# Reading a nanobody interface on a viral thiol oxidase

## The surface under the binder

The binder lies across a patch of mixed character, where helices and a connecting loop bring greasy side chains, a lysine and a glutamine close together. The target is a thiol oxidase from a viral metagenome, and the sequence shown may be one domain of it. Thiol oxidases are enzymes that help form disulfide bonds. The binder is a nanobody, a single antibody domain that usually reaches its target through three loops, CDR1, CDR2 and CDR3.

Target sequence: MPCACKHNEPEYPVTDNWGPSLWKILHALAEKGGKVVIPSFRDDEKRQWILLIEIMPKMIPCENCREHALQWILRHPIKAIKDIGPNEMYEWITTWVYEFHEDVNRRTGKPSFDKALLSQVYGQVDINTVYKEMKPFIETAIRLSGITLFPWQKWTNYLRMLSSLYGL

Starting nanobody: QVKLEESGGGLVQAGGSLRLSCAASGRTDILFLMGWFRQTPGKERELVAAITLGNGNTHYADSVKGRFTISRDNAKSTVYLQMNSLKPEDTAVYYCAAFDLGREEWYWGPGTQVTVSS

Backbone model:
Amino acid sequence: MPCACKHNEPEYPVTDNWGPSLWKILHALAEKGGKVVIPSFRDDEKRQWILLIEIMPKMIPCENCREHALQWILRHPIKAIKDIGPNEMYEWITTWVYEFHEDVNRRTGKPSFDKALLSQVYGQVDINTVYKEMKPFIETAIRLSGITLFPWQKWTNYLRMLSSLYGL
Amino acid sequence: QVKLEESGGGLVQAGGSLRLSCAASGRTDILFLMGWFRQTPGKERELVAAITLGNGNTHYADSVKGRFTISRDNAKSTVYLQMNSLKPEDTAVYYCAAFDLGREEWYWGPGTQVTVSS
């Protein structure tokens, strides 16, 4: 469902243009949780997740969606990931992303997604391909002054860093 | 638009078998995964089995593993659920479902009743 936003320009992206891509990226990254290519990357993994998630609301084109994401993160701090042992990382991060997505599904009247299907649906997603699909919509929102460039650049950089820890 | 239609439901004695079919029509090229859910009155709809259309990977609920088999025929845009060793607790309305990963949207069939008598 398109988010009710202040932007009335015909080419300003609606949530359906970028939302599914953002969810695919988050779930696909979560499916790699705990599977860093070198064990010494485990602290870096947690740090990059924190950075990625905390900047994410600032690159969301829709004001209502941005506020919902910010409030979810405040109530369910990604920083709690610091206390998670390495054997718990996969379950923790896949659950965190799943519960966030389910909160949005409930708010928008969409059916619940069965958690048992996460790995089968998102385990083979090509993050770079999805990023390339999402990018022009985010950049249009920047060009039309709905969001600013710096948060998008930071999010992109954190995505690249986290992906590299998984060998992507 | 995607339309799903189930067939093959009915009444069967415990220990028996049924085969459900679900034919997809319309924009079937957008579908990533198809599967079966079931619902009994007063309970939430639960996943039974799913198959990824591109690679054939399957998932089964624990309660049906070893008894049910999901399969696909991509040329006919159809999935099947072979249900063997049926138990009275398998009695439910069975819904075919299909997932468009691109838009992250589900499509649902109208459901078909399966009744397993003691």
């Amino acid at each position: 469902m398109p988010c009710a936003c202040k932007h009335n320009e015909p080419e300003y992206p609606v949530t359906d243009n970028w939302g599914p891509s953002l969810w695919k990226i988050l779930h696909a990254l979560a499916e790699k949780g705990g599977k860093v290519v070198i064990p010494s990357f485990r602290d870096d993994e947690k740090r990059q997740w924190i950075l990625l998630i905390e900047i994410m609301p600032k690159m969301i084109p829709c004001e209502n969606c941005r506020e919902h994401a910010l409030q979810w993160i405040l109530r369910h701090p990604i920083k709690a990931i610091k206390d998670i042992g390495p054997n718990e990382m996969y379950e923790w991060i896949t659950t965190w992303v799943y519960e966030f997505h389910e909160d949005v599904n409930r708010r928008t009247g969409k059916p619940s997604f069965d958690k048992a299907l996460l790995s089968q649906v998102y385990g083979q997603v090509d993050i770079n391909t999805v990023y390339k699909e999402m990018k022009p919509f985010i950049e249009t929102a920047i060009r039309l002054s709905g969001i600013t460039l710096f948060p998008w650049q930071k999010w992109t950089n954190y995505l690249r860093m986290l992906s590299s820890l998984y060998g992507l | 638009q995607v339309k799903l239609e189930e067939s093959g439901g009915g009444l069967v004695q415990a220990g028996g078998s049924l085969r459900l079919s679900c034919a997809a029509s319309g924009r079937t090229d957008i579908l990533f995964l198809m599967g079966w859910f079931r619902q009994t009155p007063g309970k939430e709809r639960e996943l039974v089995a799913a198959i990824t259309l591109g690679n054939g990977n399957t998932h089964y609920a624990d309660s049906v593993k070893g008894r049910f088999t999901i399969s696909r025929d991509n040329a006919k845009s159809t999935v099947y659920l072979q249900m063997n060793s049926l138990k009275p607790e398998d009695t439910a309305v069975y819904y075919c479902a299909a997932f468009d990963l691109g838009r992250e949207e589900w499509y649902w069939g109208p459901g078909t009743q399966v009744t397993v008598s003691s």

Structures and outcomes here are all computed: no measured affinities support the binding calls, which remain predictions. Residues are numbered sequentially along each chain, not by an antibody scheme.

In the starting model, target Gln120 and Val121 lie under CDR1 and CDR2. Binder Phe32 packs against Val121 and Leu33 against Gln120, while Thr52 hydrogen-bonds to Gln120 and Asn57 does so through its backbone. On the target's Phe113, Asp114 and Leu117 sit binder Leu47, His59, Phe99 and Trp106. The rest of CDR3 reaches target Pro20, Lys24 and Tyr122 through Leu101, Gly102 and Glu104.

## Gln120, Val121 and the reach of CDR3

The first variant is Phe32Ile/His59Tyr, one change in CDR1 and one in CDR2. It ranks worse than the parent sequence, which is kept. Ile32 still packs on target Val121, but Tyr59 leaves Leu117 for Ala116 and Gln120. Thr58 gains a backbone hydrogen bond to Gln120 and Leu101 reaches Val121, while Gly102 loses its backbone bond to Lys24 and Glu104 loses Tyr122. The weaker hold of CDR3 may outweigh the gains, though the two changes cannot be separated.

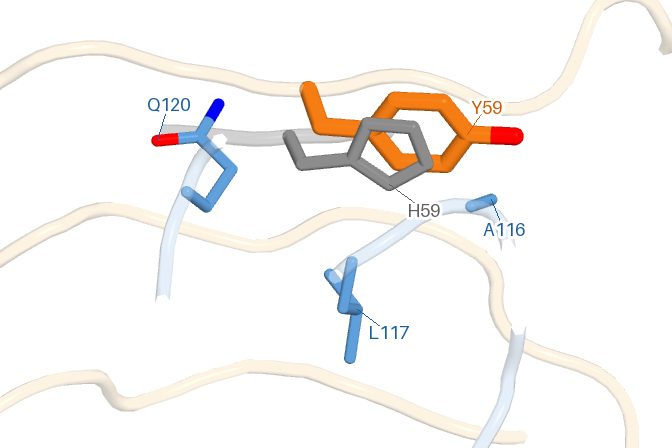
Close-up of His59Tyr, with the old side chain in gray, the new one in orange and target residues Ala116, Leu117 and Gln120 in blue. Here and below, any dashes link polar atoms that lie close in one sampled model; only those that persist from model to model count as bonds in the text.

The next variant, Phe32Tyr/Thr58Glu/Gly102Trp, touches all three loops. It is predicted to bind more weakly, so the parent sequence stays. Tyr32 keeps its packing on target Val121 and adds side-chain hydrogen bonds to the backbone of Gln120 and Val121. Position 58 only grazes Gln120 before and after. Trp102 keeps the backbone bond to Lys24 and now leans on Glu133, while His59 gains Ala116. Nothing in these contacts accounts for the poorer result.

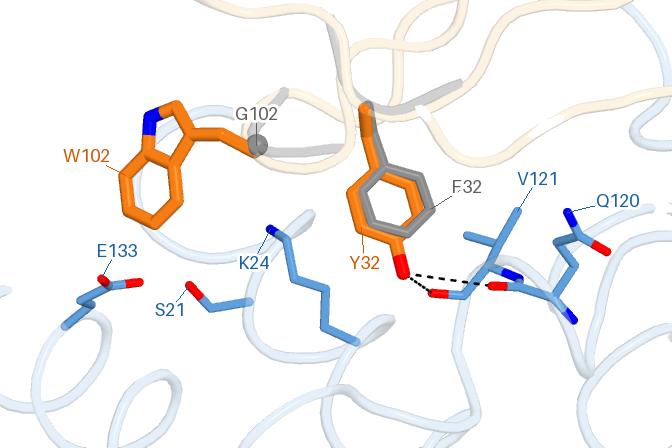
Close-up of Gly102Trp and Phe32Tyr beside target residues Ser21, Lys24, Gln120, Val121 and Glu133.

Thr58Ala/Glu104Asp trims a CDR2 side chain and shortens an acid in CDR3. This variant is expected to be a far stronger binder and becomes the parent sequence. Ala58 still only brushes target Gln120. Glu104 had contacted Pro20, Lys24 and Tyr122; Asp104 keeps Pro20, hydrogen-bonds to His101, and forms both a salt bridge and a backbone hydrogen bond with Lys110. Leu101 also gains Val121, though Gly102 gives up its backbone bond to Lys24. The shorter acid probably suits Lys110 better, but Thr58Ala is not tested alone.

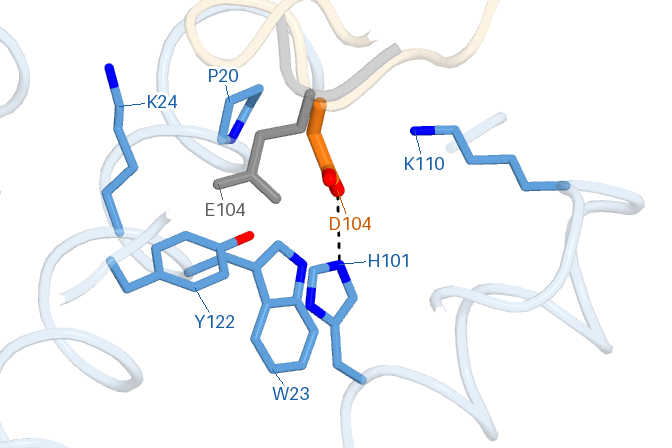
Close-up of Glu104Asp with target residues Pro20, Trp23, Lys24, His101, Lys110 and Tyr122.

## The Phe113–Leu117 side and its neighbors

Phe32Arg/His59Leu/Trp106Ile changes one residue in each loop. It is predicted to be highly damaging, and the parent sequence stands. Before the changes, Phe32 covers target Val121, His59 packs on Leu117, and Trp106 spans Phe113 and Leu117. Afterwards the model finds no placement firm enough to read contacts from. Replacing Trp106 with isoleucine removes a broad aromatic surface, a plausible part of the loss, but Phe32Arg and His59Leu may contribute as much.

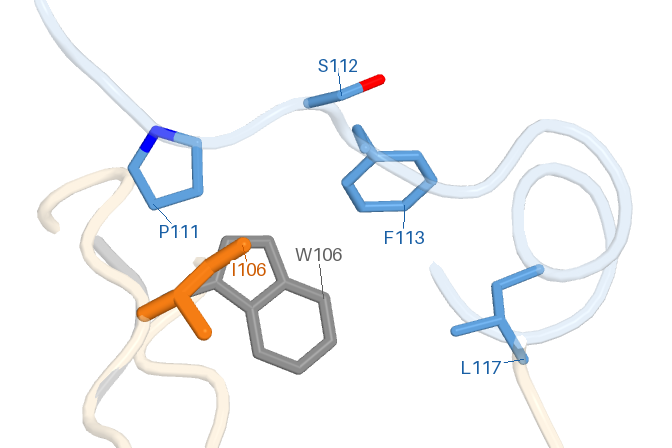
Close-up of Trp106Ile, the variant laid onto the earlier design's pose, with target residues Pro111, Ser112, Phe113 and Leu117.

Ile51Phe/Asn57Gln/Leu101Tyr puts two changes in CDR2 and one in CDR3. The variant ranks far worse and is not carried forward. Tyr101 packs on target Lys24, Val121 and Tyr122 just as Leu101 does. Gln57 keeps the backbone hydrogen bond to Gln120 and adds side-chain packing there, and Phe51 still barely meets Gln120. The one contact lost is Leu33 on Gln120, perhaps because the larger side chains disturb their neighbors. That seems a small sign for so large a drop.

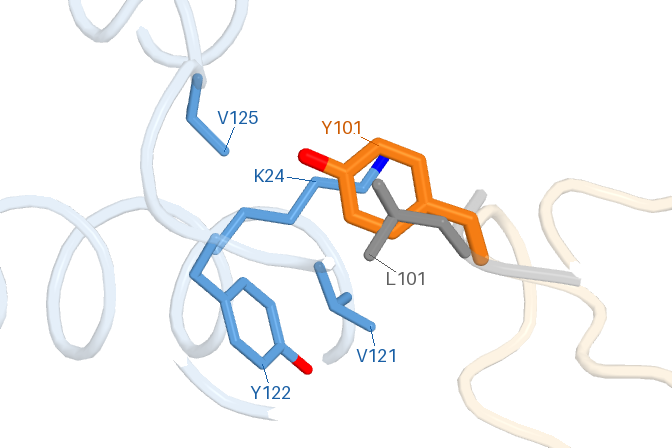
Close-up of Leu101Tyr with target residues Lys24, Val121, Tyr122 and Val125.

His59Ser/Gly102Asn/Arg103Gly combines a smaller CDR2 residue with two changes in CDR3. It is predicted to be advantageous and becomes the parent sequence. His59 had packed on target Leu117; Ser59 instead hydrogen-bonds to Gln120. Asn102 turns a light touch on Lys24 into a hydrogen bond, and position 103 stays at the margin of Pro20 and Lys110. Small polar side chains appear to suit these polar neighbors, though the share owed to each change is unknown.

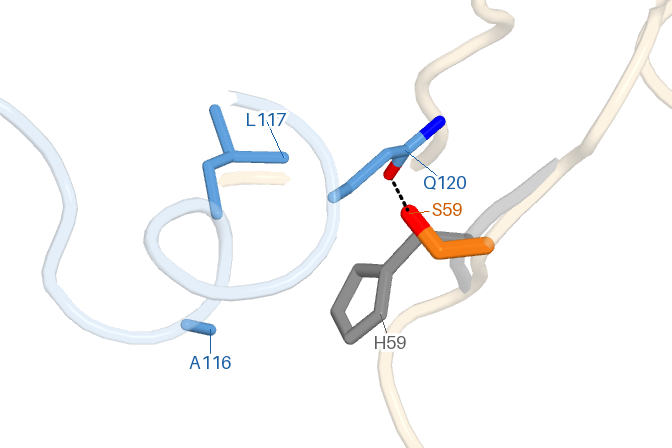
Close-up of His59Ser with target residues Ala116, Leu117 and Gln120.

## Around Lys110, and the backbone of CDR2

Leu33Val/Asn57Trp/Asp104Tyr alters all three loops. It is expected to be a far weaker binder, leaving the parent sequence in place. Val33 still packs on target Gln120. Trp57 keeps the backbone bond to Gln120 and adds packing on Ser119 and Gln120. Tyr104 packs on His101, Asn105, Lys110 and Phe113 and hydrogen-bonds to Asn105, but the salt bridge to Lys110 is gone. Binder Phe37, Leu47 and Ala50 gain contacts too. Losing the negative charge opposite Lys110 may matter more than the added packing.

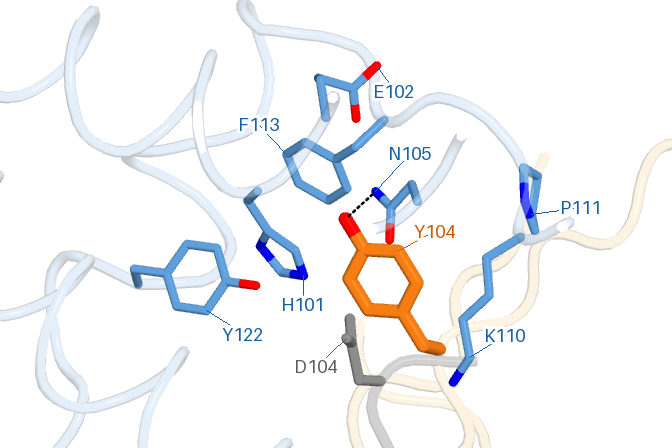
Close-up of Asp104Tyr with target residues His101, Glu102, Asn105, Lys110, Pro111, Phe113 and Tyr122.

Gly54Asn/Asn57Ala/Glu105Gln makes two changes in CDR2 and one in CDR3. This variant ranks better and becomes the parent sequence. Position 54 has no lasting contact with the target either way, and position 105 only skims Lys110. Ala57 keeps the hydrogen bond to target Gln120, as expected for a bond made by the binder's backbone. That explains why the asparagine side chain can go, but the contacts do not show where the improvement comes from.

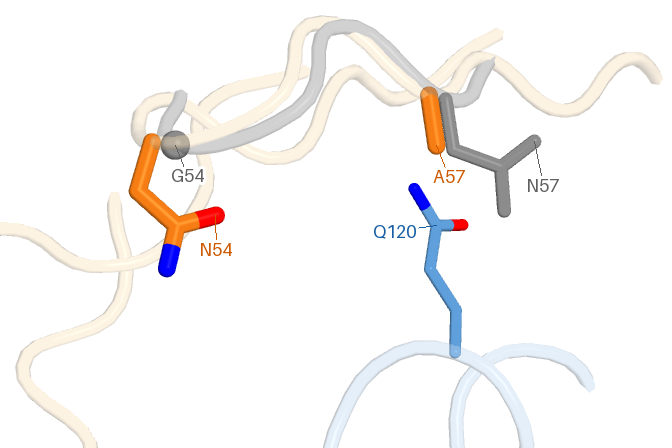
Close-up of Asn57Ala and Gly54Asn with target residue Gln120.

Leu33Ile/Gly103Pro/Asp104Lys changes one CDR1 residue and two neighbors in CDR3. It is predicted to bind far more weakly, so the parent sequence remains. The whole binder settles elsewhere on the target: Ile33 packs on Ile38, Phe41 and Met161 instead of Gln120, Lys104 lies on Val37, and Pro103 has no steady contact. In the original position, a lysine at 104 would face target Lys110 with like charge, which may help drive the move. Leu33Ile and Gly103Pro could also contribute.

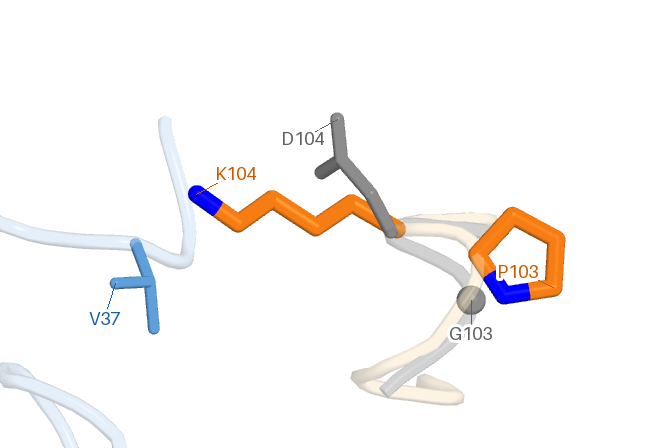
Close-up of Asp104Lys and Gly103Pro, the old binder laid onto the new pose, with target residue Val37.

Ala50Gly/Ile51Phe/Leu101Glu pairs two CDR2 changes with a charge in CDR3. The variant ranks far worse and is dropped. In the parent sequence, Leu101 packs on target Lys24, Val121 and Tyr122, while Ala50 and Ile51 make only glancing contact around Gln120. The variant yields no dependable placement. Glu101 could in principle attract Lys24, but it would also set a charge against greasy Val121, a likely cost. The CDR2 changes may add to it.

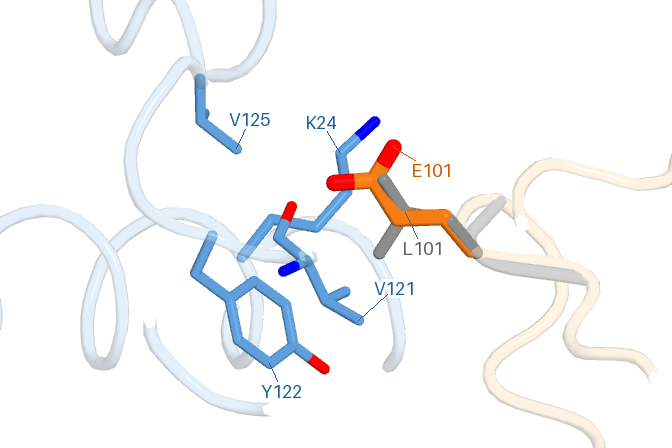
Close-up of Leu101Glu with target residues Lys24, Val121, Tyr122 and Val125.

## Polar contacts to Gln120 and Lys24

Thr52Ile/Asn102Thr/Gly103Met changes a CDR2 residue and two CDR3 neighbors. It is predicted to be strongly deleterious, and the parent sequence is kept. Thr52 had hydrogen-bonded to target Gln120 and Asn102 to Lys24, with Gly103 close to Pro20 and Lys110. No trustworthy arrangement of the variant emerges, so the fate of those bonds is unknown. Isoleucine has no side-chain group that can replace the threonine's hydrogen bond, which may be one cause among several.

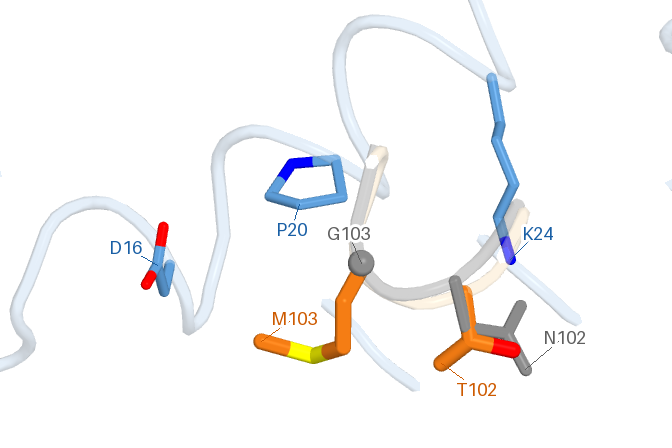
Close-up of Asn102Thr and Gly103Met with target residues Asp16, Pro20 and Lys24.

Leu33Ile/Asn55Gly/Ser59Thr makes modest swaps in CDR1 and CDR2. Even so, it is expected to be a much weaker binder, and the parent sequence does not change. Ile33 packs on target Gln120 and also Val121, and Thr59 keeps the hydrogen bond to Gln120. Gly55 loses a faint contact with Gln124. Thr52, itself unchanged, now packs on Gln120 without hydrogen-bonding to it. That lost bond may contribute, but it hardly explains the size of the fall.

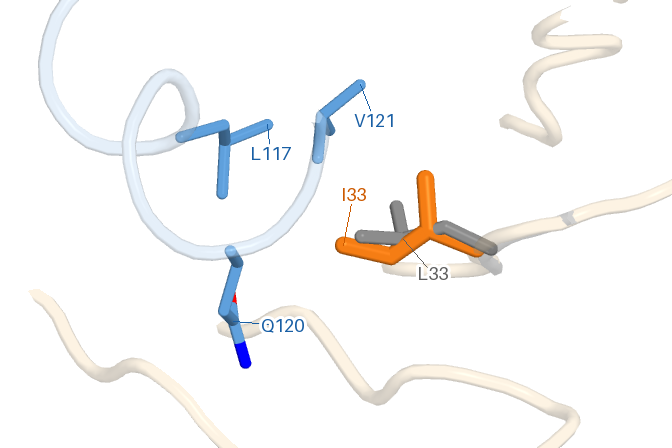
Close-up of Leu33Ile with target residues Leu117, Gln120 and Val121.

Phe32Tyr/Ser59His/Asp104Gln again spans the three loops. It ranks far worse than the parent sequence, which stays. Tyr32 packs on target Val121 and hydrogen-bonds to the backbone of Gln120 and Val121. His59 returns to Leu117, giving up the serine's bond to Gln120. Gln104 keeps Pro20 and His101 and gains a hydrogen bond to Tyr122, but loses its links to Lys110; Leu101 also loses Val121. Glutamine is neutral and cannot form the salt bridge, a likely part of the loss.

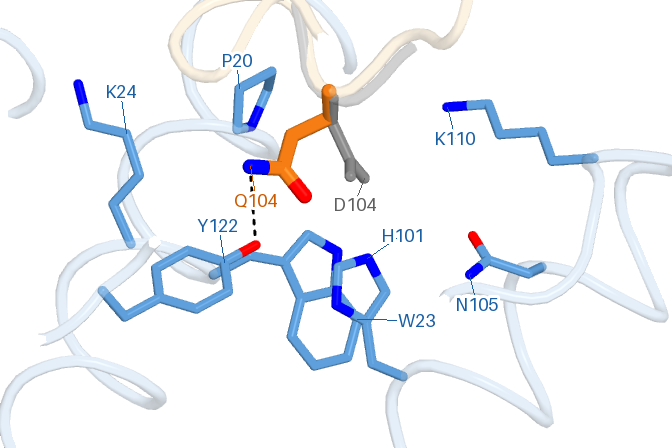
Close-up of Asp104Gln with target residues Pro20, Trp23, Lys24, His101, Asn105, Lys110 and Tyr122.

Leu33Asp/Leu101Ile/Gln105Asn changes one CDR1 residue and two in CDR3. The variant is predicted to be severely damaging and is set aside. Leu33 had packed on target Gln120, Leu101 on Lys24, Val121 and Tyr122, and Gln105 had sat at the edge of Lys110. The computed complex is too uncertain to show what replaces them. Asp33 trades a greasy side chain for a charged one, which may disrupt the packing there, but its effect is not isolated.

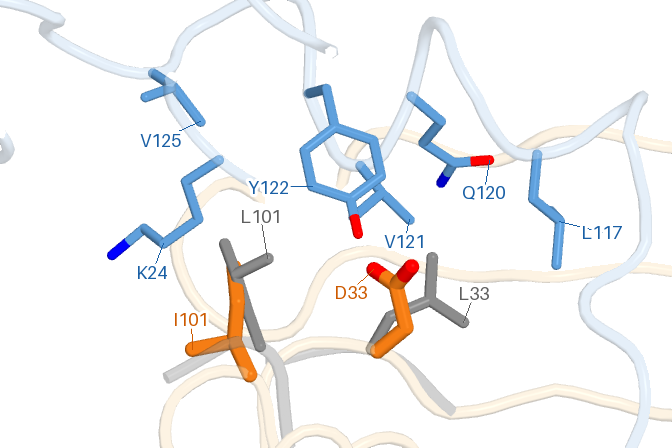
Close-up of Leu101Ile and Leu33Asp, the variant laid onto the earlier design's pose, with target residues Lys24, Leu117, Gln120, Val121, Tyr122 and Val125.

## Lys24, Lys110 and the CDR2 edge

Asn102Lys/Asp104Glu alters two nearby CDR3 residues. It is predicted to bind far more weakly, and the parent sequence holds. Lys102 loses the hydrogen bond to target Lys24 and barely meets it. Glu104 keeps Pro20 and His101 and adds Trp23, but no longer engages Lys110. Ala50 gains a backbone hydrogen bond to Gln120. Glutamate carries the same charge as aspartate, so its extra length may be what misplaces it; the like charges of Lys102 and Lys24 could also hurt.

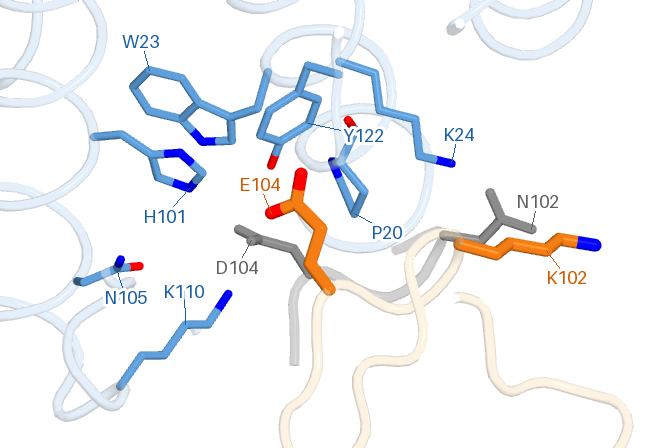
Close-up of Asp104Glu and Asn102Lys with target residues Pro20, Trp23, Lys24, His101, Asn105, Lys110 and Tyr122.

Phe32Asp/Ala58Tyr/Asn102Thr places one change in each loop. The variant is expected to be a far weaker binder and is not carried forward. Asp32 loses the steady contact that Phe32 had with target Val121. Tyr58, despite its size, still barely reaches Gln120, and Thr102 keeps the hydrogen bond to Lys24. A small charged side chain is a poor partner for greasy Val121, which probably explains the lost contact, if not the whole result.

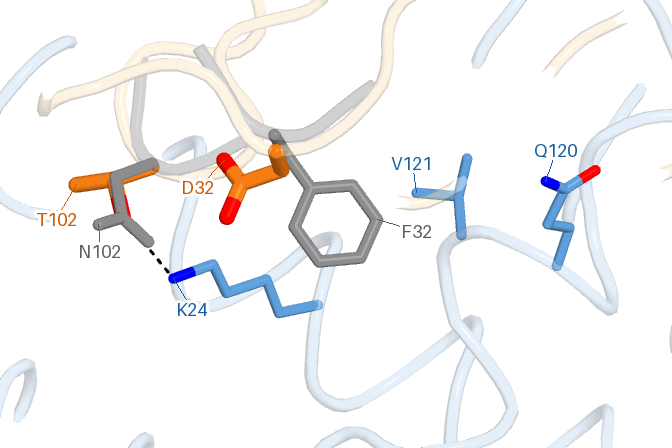
Close-up of Asn102Thr and Phe32Asp with target residues Lys24, Gln120 and Val121.

Ala58Thr/Asp104Gln changes one residue in CDR2 and one in CDR3. It is predicted to be greatly deleterious, so the parent sequence stays. Thr58 skims target Gln120 much as Ala58 does. Gln104 keeps Pro20 and His101 and gains Tyr122, while the salt bridge and backbone hydrogen bond to Lys110 disappear. Loss of the negative charge is again a reasonable suspect, although Ala58Thr is present too.

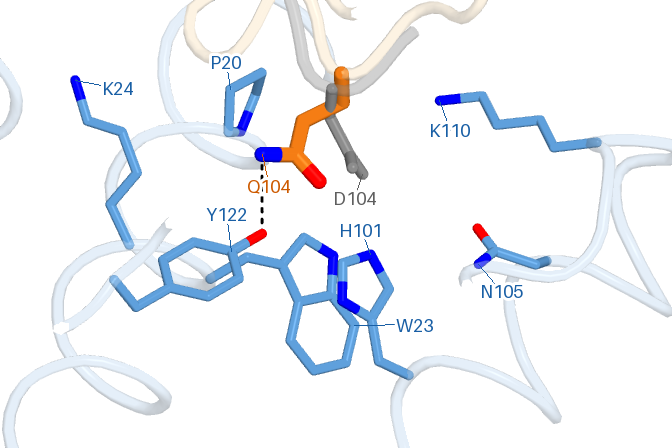
Close-up of Asp104Gln with target residues Pro20, Trp23, Lys24, His101, Asn105, Lys110 and Tyr122.

Phe32Leu/Thr52Leu/Ser59Lys changes CDR1 once and CDR2 twice. This variant ranks far worse, and the parent sequence is retained. Leu32 still packs on target Val121. Leu52 packs on Gln120 but no longer hydrogen-bonds to it, and Lys59 gives up its own bond to Gln120 to lie on Ala116. Leu101 also loses Val121. Weaker polar pairing with Gln120 is a likely contributor.

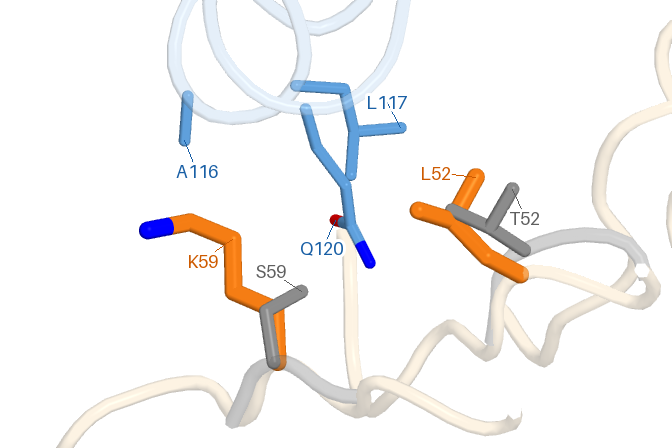
Close-up of Ser59Lys and Thr52Leu with target residues Ala116, Leu117 and Gln120.

## The assembled interface

The best design overall is the variant that introduced Gly54Asn/Asn57Ala/Glu105Gln. It also carries Thr58Ala, Glu104Asp, His59Ser, Gly102Asn and Arg103Gly from earlier rounds. It ranks far better than the starting nanobody, and its modelled interface is confident.

Final nanobody: QVKLEESGGGLVQAGGSLRLSCAASGRTDILFLMGWFRQTPGKERELVAAITLNNGAASYADSVKGRFTISRDNAKSTVYLQMNSLKPEDTAVYYCAAFDLNGDQWYWGPGTQVTVSS

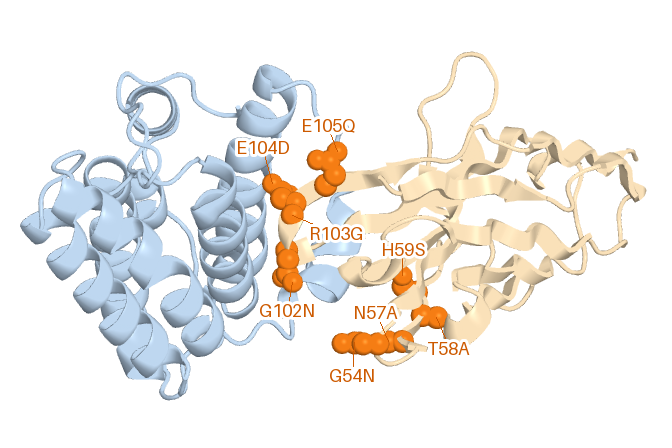
The whole final complex, with the target in pale blue, the binder in pale orange and the side chains that differ from the start shown as orange spheres.

## What this target wants from a binder

The predictions favor a short acid at binder position 104. Only aspartate makes the salt bridge to target Lys110; glutamate, glutamine, tyrosine and lysine all lack it and all appear in lower-ranked designs. Each arrived with other changes, so the evidence is consistent rather than isolated.

Around target Gln120, they favor small polar side chains: Thr52 and Ser59, each hydrogen-bonding to it. Greasy replacements at 52 and bulky or charged ones at 59 fare poorly in combination. Even Ser59Thr, which keeps its bond, sits in a losing variant. At 57 the backbone makes the contact, so alanine suffices, and larger side chains bring no predicted benefit. Alanine at 58 belongs to the best design, though its own effect is unproven.

For target Val121 and its surroundings, the predictions favor keeping Phe32, Leu33 and Leu101. Charge at any of these looks risky. Close substitutes often preserve the packing without preserving the rank, so retained contact is no guarantee. Trp106 is best kept over Phe113 and Leu117, on the evidence of a single combined variant.

Near target Lys24, Asn102 is favored and lysine is best avoided; threonine can keep the hydrogen bond, but only in designs that rank lower. Glycine at 103 is the safer choice over proline or methionine. Asn54 and Gln105 come with a predicted gain that their contacts do not explain, so they are worth keeping but not worth building a rule on.